Substitutions in a nanobody designed against bacterial ribosomal protein uL29

Target, large ribosomal subunit protein uL29: MKRKELENFKTKPLPEVDKEVRLHEERLMNLKKDLVLGKVKNIREIRQIKKSLAQLLTIKRSRANTDK

Starting nanobody: QVQLQESGGGLVQAGGSLRLSCAASERASSFGSMGWFRQGPGKEREFAAAIRWLGGSTYYADSVKGRFTISRDNDKNTVYLQMNSLKPDDTAVYYCAADGRYSILISPRPEDYDYWGQGTQVTVSS

Backbone model:
């Protein structure tokens, strides 16, 4: 995820972060299915989505501990 | 088979507002970005605005920046283009487009978009 996008999510409400996590999970699932079917042309996106998902989950965990 | 369906076009007086909608037949998580191009009379199709589905980043052509706002509704697989302070020069057929390639960048080039709607006419009168 780009640095500016990541910084924006650090300040968003937790429900919005949760929605973004779900969107990343859905796209990752679709890309993994396409990879099995031989349709994925750029596996770099899969790697980038996995990184973005990990970053979002870290933000969510950090925010939940602080906002309580 | 992906289908994009535009709505919200019409006739409006200069200074007025319109909101365009574009609904996708598939989950929007299947796209990298969605956006709008426009083609005025005697002009080539030009980029107006797009939004990256993951992360929600937006990109606007200079000619519409500050007047147009693109947004998304993830649950409805729909993007919206709010067009304010409309000018006669904004008169065009507006096309919804989606990039189905596995890319994380928004592109202003029409050749980088895989799916297109039929277009909706926007006419701005003085």

The site is mostly helical, mixing charged target residues such as Glu20, Glu26, Arg27 and Glu45 with nonpolar ones such as Leu23, Leu31 and Ile49. All structures and effects are computed, not measured, and come from comparing modelled interfaces. Numbering runs sequentially along each chain, not by an antibody scheme, and substitutions are always in the binder. The starting design, which the model cannot place reliably on the target, is the initial running best.

1. Histidine in place of Tyr102, in CDR3, leaves predicted affinity about the same. The binding position is uncertain with either ring, and the substitution is not kept.

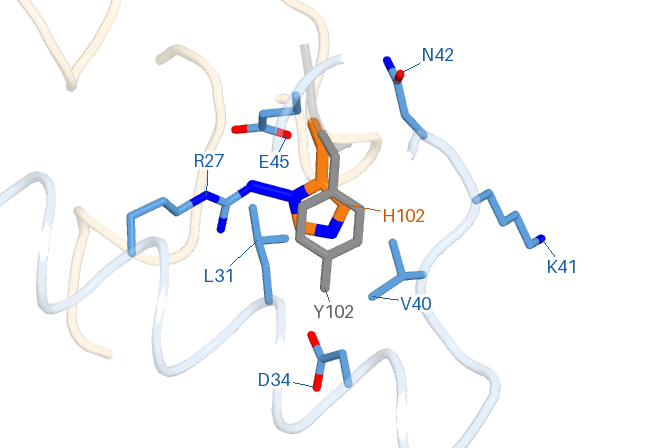
Histidine in place of Tyr102 with target Arg27, Leu31 and Asp34; close-ups show old side chains gray, new ones orange and target residues blue. Only one of the repeated predictions is pictured each time, with dashes for its possible hydrogen bonds; the discussion ignores those that don't recur across predictions.

2. Tyrosine in place of Ser30, phenylalanine in place of Leu54, alanine in place of Tyr102 and proline in place of Ser103 are together disfavored by the calculation. Rings are added to all three CDRs, but no dependable interface emerges.

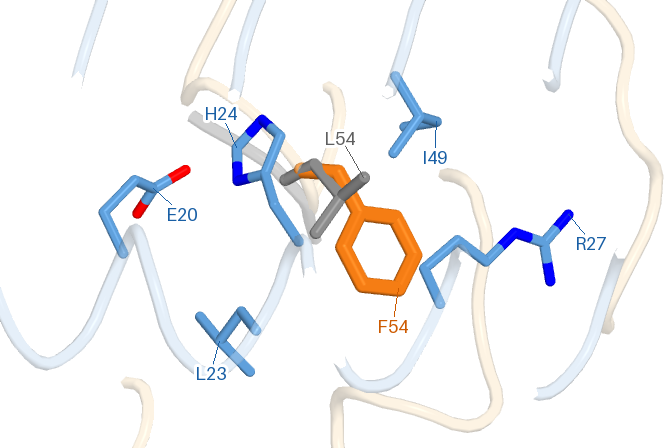
Phenylalanine in place of Leu54, with target Leu23, His24 and Arg27.

3. With glutamine in place of Gly32, alanine in place of Arg52 and arginine in place of Trp53, predicted affinity decreases. The positive charge in CDR2 shifts by one position, and the binder remains unplaced.

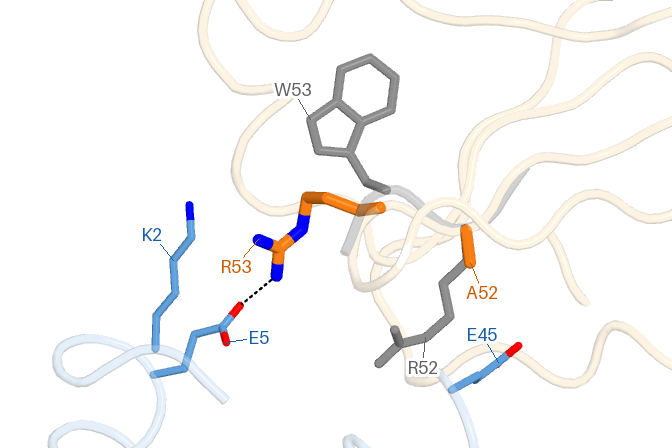
Arginine in place of Trp53 and alanine in place of Arg52, with target Lys2, Glu5 and Glu45.

4. Leucine in place of Gly55 is expected to hurt. No reliable contacts explain this, though glycine may allow a CDR2 backbone shape that leucine resists.

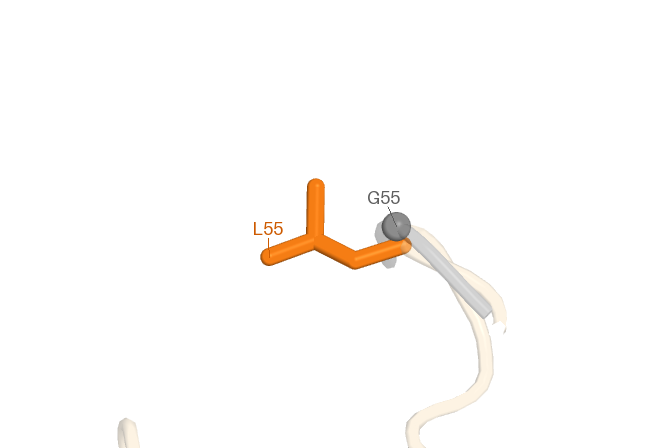
Leucine in place of Gly55, with no target residue close enough to draw.

5. Glutamate in place of Phe31 and of Arg101, valine in place of Trp53 and lysine in place of Gly55 are predicted to diminish binding. The loops lose aromatic surface and gain acidic groups without settling on the target.

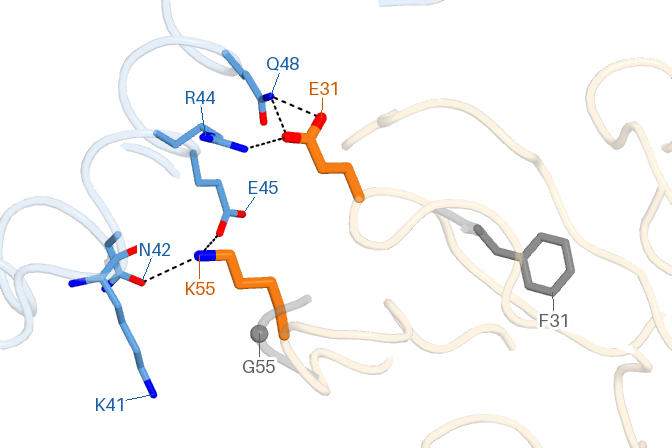
Lysine in place of Gly55 and glutamate in place of Phe31, with target Lys41, Arg44 and Glu45.

6. For tryptophan in place of Arg27, arginine in place of Ser30, tyrosine in place of Arg52 and phenylalanine in place of Gly55, predicted affinity is lower. The extra aromatic bulk yields no defined complex.

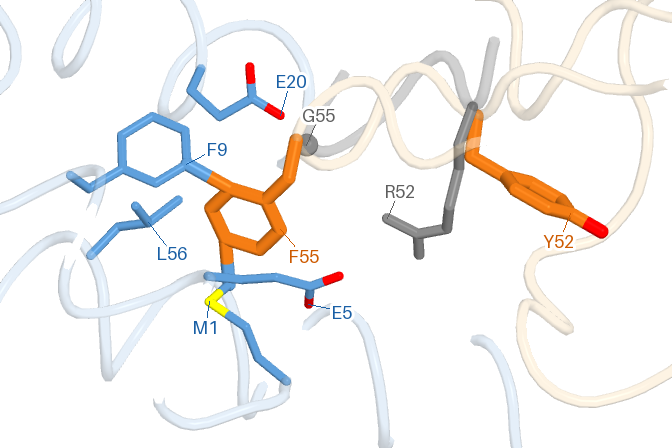
Phenylalanine in place of Gly55 and tyrosine in place of Arg52, with target Glu5, Phe9 and Glu20.

7. The calculation disfavors isoleucine in place of Leu54, serine in place of Gly55 and aspartate in place of Leu105. Placement stays uncertain, so no contact can be blamed.

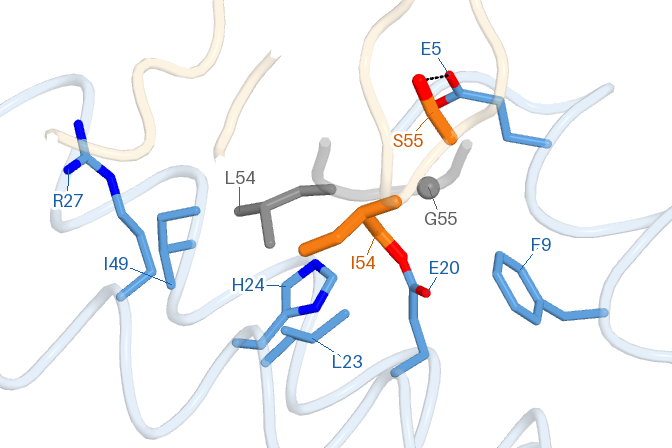
Isoleucine in place of Leu54 and serine in place of Gly55, with target Glu20, Leu23 and His24.

8. Aspartate in place of Ser57 has essentially no predicted effect. The added CDR2 charge does not anchor the binder, and the starting design remains the running best.

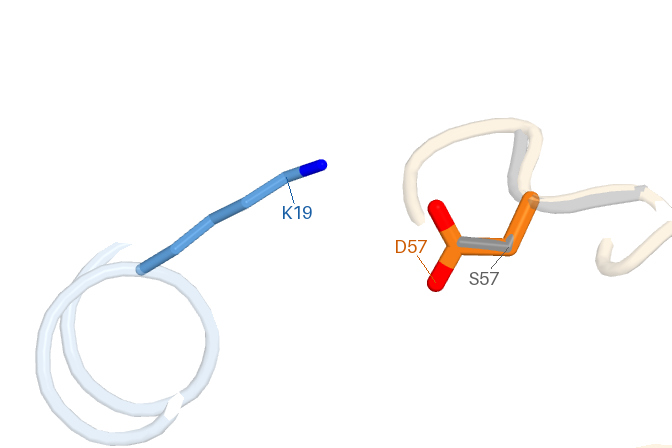
Aspartate in place of Ser57, with target Lys19.

9. With tyrosine in place of Ser29, serine in place of Gly55, lysine in place of Arg101 and glycine in place of Ile104, predicted affinity decreases. The complex is again unresolved. Every variant lacking Gly55 so far is disfavored, though only variant 4 isolates that position.

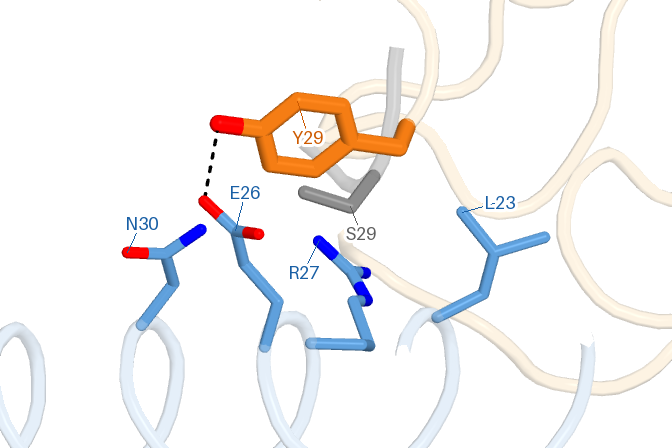
Tyrosine in place of Ser29, with target Glu26, Arg27 and Asn30.

10. Asparagine in place of Ser30, arginine in place of Gly32, tyrosine in place of Trp53 and glycine in place of Ser103 are predicted to boost binding. A defined interface now appears. In CDR1, binder Asn30 hydrogen-bonds to target Asn30 and makes a backbone hydrogen bond with target Arg27. The Tyr53 ring lies against target Leu23 and Arg27, whose long side chain offers nonpolar surface below its charged tip. Binder Arg32 only grazes target Arg27, as Gly103 does target Glu45 and Gln48. Credit cannot be divided, and all four substitutions pass into the new running best.

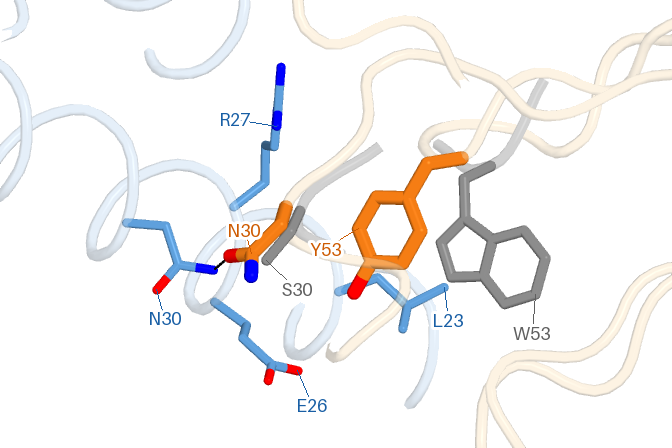
Tyrosine in place of Trp53 and asparagine in place of Ser30, with target Leu23, Arg27 and Asn30.

11. With aspartate in place of Ser29, histidine in place of Arg32 and phenylalanine in place of Arg101, predicted affinity is far lower. The model can no longer place the binder. Ser29 hydrogen-bonds to target Glu26 and Asn30 in the running best, and aspartate could be repelled by that glutamate. The two arginines have only marginal contacts to lose, but their charge may matter.

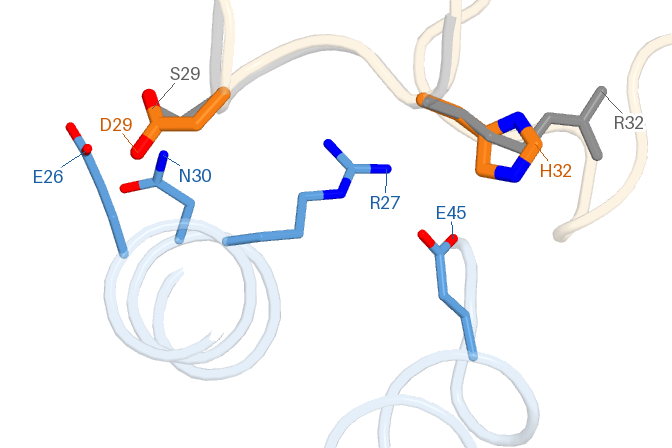
Aspartate in place of Ser29 and histidine in place of Arg32, with target Glu26, Arg27 and Asn30.

12. Valine in place of Leu54 is favored by the calculation and is carried forward. Leucine rests against target Leu23, His24, Arg27 and Ile49, and valine retains all but Leu23. Elsewhere, binder Arg52 trades a salt bridge with target Glu5 for a hydrogen bond to target Gln48, and Tyr102 gains contact with target Asp34 and Lys39. The shorter side chain may let the binder seat differently, bringing CDR3 closer.

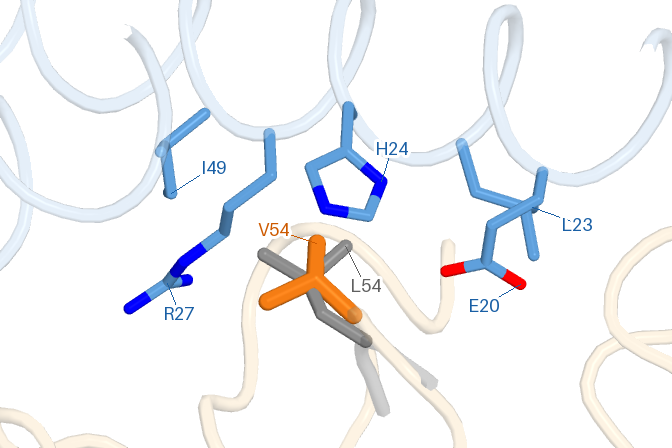
Valine in place of Leu54, with target Leu23, His24, Arg27 and Ile49.

13. Alanine in place of Arg32, tryptophan in place of Tyr53 and glycine in place of Ile104 are expected to hurt greatly. Tryptophan loses the tyrosine's hydrogen bond to target Glu26 and merely brushes target Leu23. Glycine has no side chain to replace isoleucine against target Arg44, Glu45 and Gln48, and the backbone hydrogen bond between binder Gly103 and target Glu45 disappears. Position 32 stays peripheral. These losses plausibly outweigh a new contact between binder Tyr59 and target Lys2.

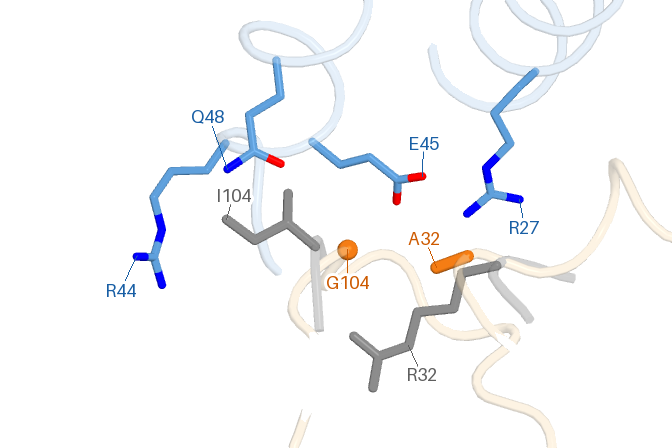
Glycine in place of Ile104 and alanine in place of Arg32, with target Arg44, Glu45 and Gln48.

14. For glutamine in place of Ser29, aspartate in place of Arg32 and arginine in place of Ser57, predicted affinity decreases sharply. No reliable placement survives. Longer side chains may not fit where Ser29 hydrogen-bonds to target Glu26 and Asn30, and Ser57 to target Glu5. Aspartate also reverses the charge near target Glu45.

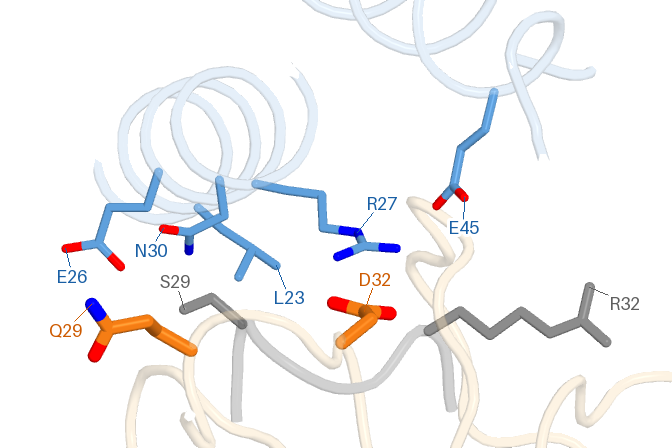
Glutamine in place of Ser29 and aspartate in place of Arg32, with target Glu26, Asn30 and Glu45.

15. Phenylalanine in place of Val54, asparagine in place of Arg101, tryptophan in place of Tyr102 and valine in place of Ile104 are strongly disfavored by the calculation. The defined complex is lost. In the running best, Tyr102 lies against target Leu31, Lys39 and Val40 and hydrogen-bonds to target Asp34. Tryptophan lacks that hydroxyl, phenylalanine may crowd the space around Val54, and valine offers less surface than Ile104, but none is tested alone.

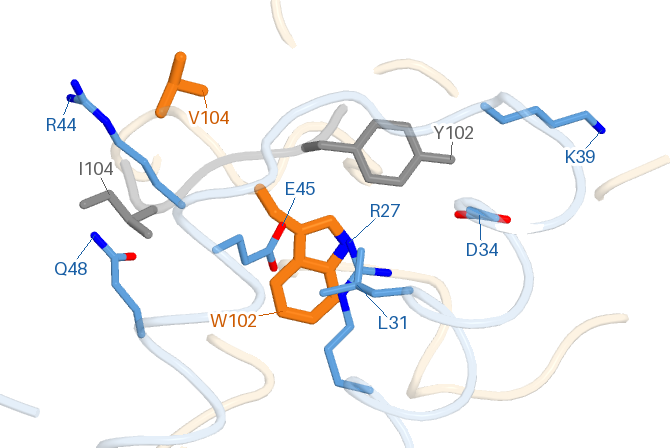
Tryptophan in place of Tyr102 and valine in place of Ile104, with target Leu31, Asp34 and Glu45.

16. With alanine in place of Arg32, leucine in place of Tyr53, lysine in place of Arg101 and glycine in place of Ile104, predicted affinity is lower. Positions 32 and 101 remain at the fringe. Leucine cannot hydrogen-bond to target Glu26 and scarcely reaches target Leu23, which binder Asn74 also leaves. As in variant 13, Ile104's packing and Gly103's hydrogen bond vanish, a likely cost that Ser57's new contact with target Lys2 does not offset.

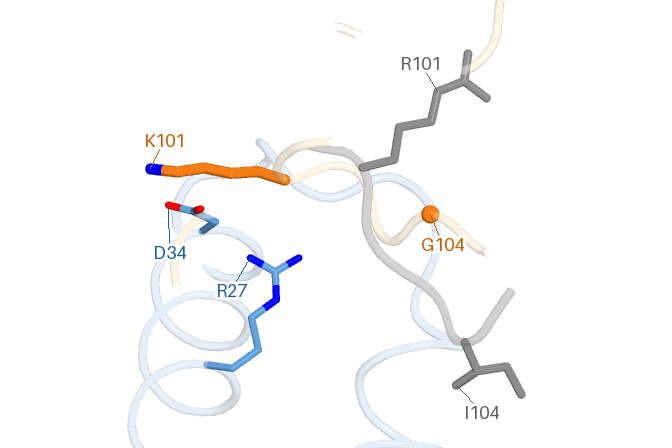
Glycine in place of Ile104 and lysine in place of Arg101, with target Arg27 and Asp34.

17. Glycine in place of Arg101 leaves predicted affinity essentially unchanged and is not kept. A glancing contact with target Arg27 becomes a backbone hydrogen bond, suggesting that the long side chain is dispensable.

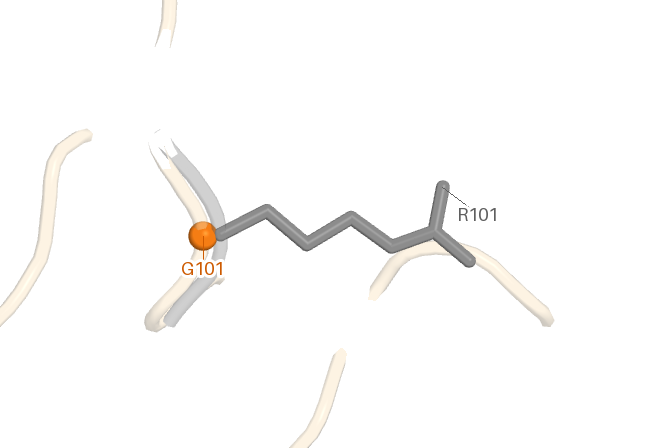
Glycine in place of Arg101, with no target residue near enough to show.

18. With alanine in place of Ser33, arginine in place of Gly100 and glycine in place of Arg101, predicted affinity increases. Gly101 again forms a backbone hydrogen bond with target Arg27. Since it is neutral alone, the gain appears to need Ala33, Arg100 or both. Neither touches the target consistently, so they may act through loop shape. Binder Arg52 exchanges its hydrogen bond to target Gln48 for a salt bridge with target Glu45, and Asn74 meets target Lys19. This variant becomes the running best.

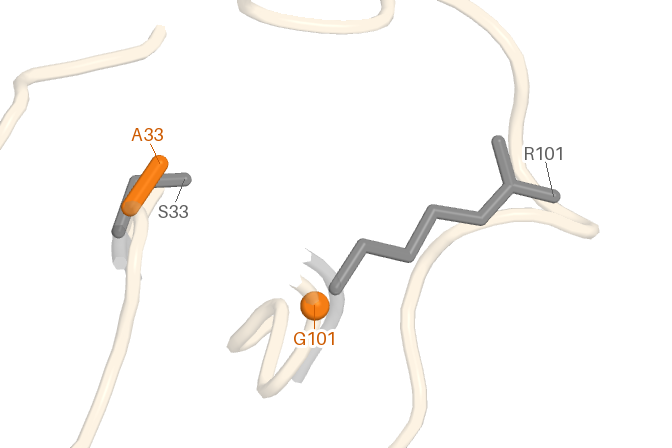
Glycine in place of Arg101 and alanine in place of Ser33, with no target residue close enough to draw.

19. Alanine in place of Arg32, tryptophan in place of Tyr53, proline in place of Gly101 and serine in place of Gly103 are predicted to diminish binding greatly. Placement becomes uncertain again. The glycines make backbone hydrogen bonds with target Arg27 and Glu45, which a less flexible CDR3 might not accommodate. The variant also gives up Tyr53's fit against target Leu23 and Arg32's light contact with target Arg27.

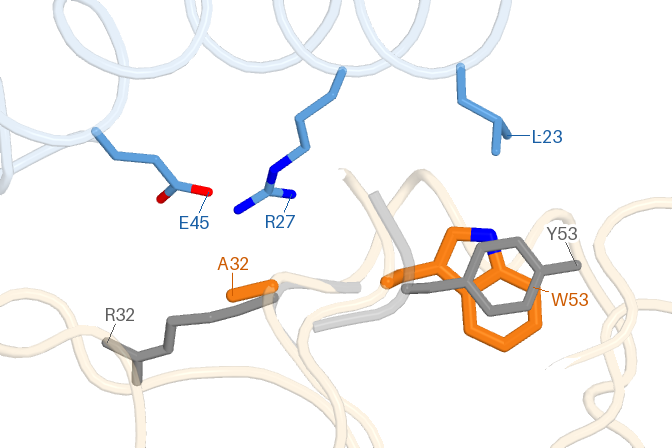
Tryptophan in place of Tyr53 and alanine in place of Arg32, with target Leu23, Arg27 and Glu45.

The overall best is variant 18, which carries Asn30, Arg32, Ala33, Tyr53, Val54, Arg100, Gly101 and Gly103. Its predicted affinity is far higher than the starting design's, with moderate confidence in the interface.

Final sequence: QVQLQESGGGLVQAGGSLRLSCAASERASNFRAMGWFRQGPGKEREFAAAIRYVGGSTYYADSVKGRFTISRDNDKNTVYLQMNSLKPDDTAVYYCAADRGYGILISPRPEDYDYWGQGTQVTVSS

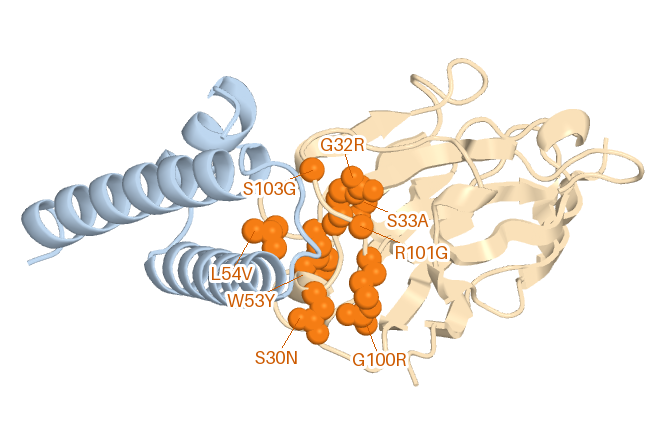
The final complex, with the target pale blue, the binder pale orange and side chains that differ from the start as orange spheres.

On this target, the predictions favor nonpolar contacts surrounded by polar ones. Binder Tyr53 and compact Val54 cover the patch formed by target Leu23, His24 and Arg27. Binder Tyr102 supplies a ring for target Leu31 and Val40 and a hydroxyl for target Asp34, while Ile104 provides bulk against target Arg44, Glu45 and Gln48. Small polar Ser29, Asn30 and Ser57 hydrogen-bond to target Glu26, Asn30 and Glu5, respectively. Glycines 55, 101 and 103 make backbone hydrogen bonds with target Glu20, Arg27 and Glu45. Complementary charges complete the interface: binder Arg27, Arg52 and framework Arg72 pair with target Glu26, Glu45 and Glu20, and framework Asp75 with target Lys19 and Arg22.

The predictions disfavor replacing Gly55, enlarging Ser29, putting phenylalanine at 54, shrinking Ile104, and exchanging Tyr53 or the lightly engaged Arg32. Apart from leucine at 55, these cautions rest on combined substitutions, so each is tentative.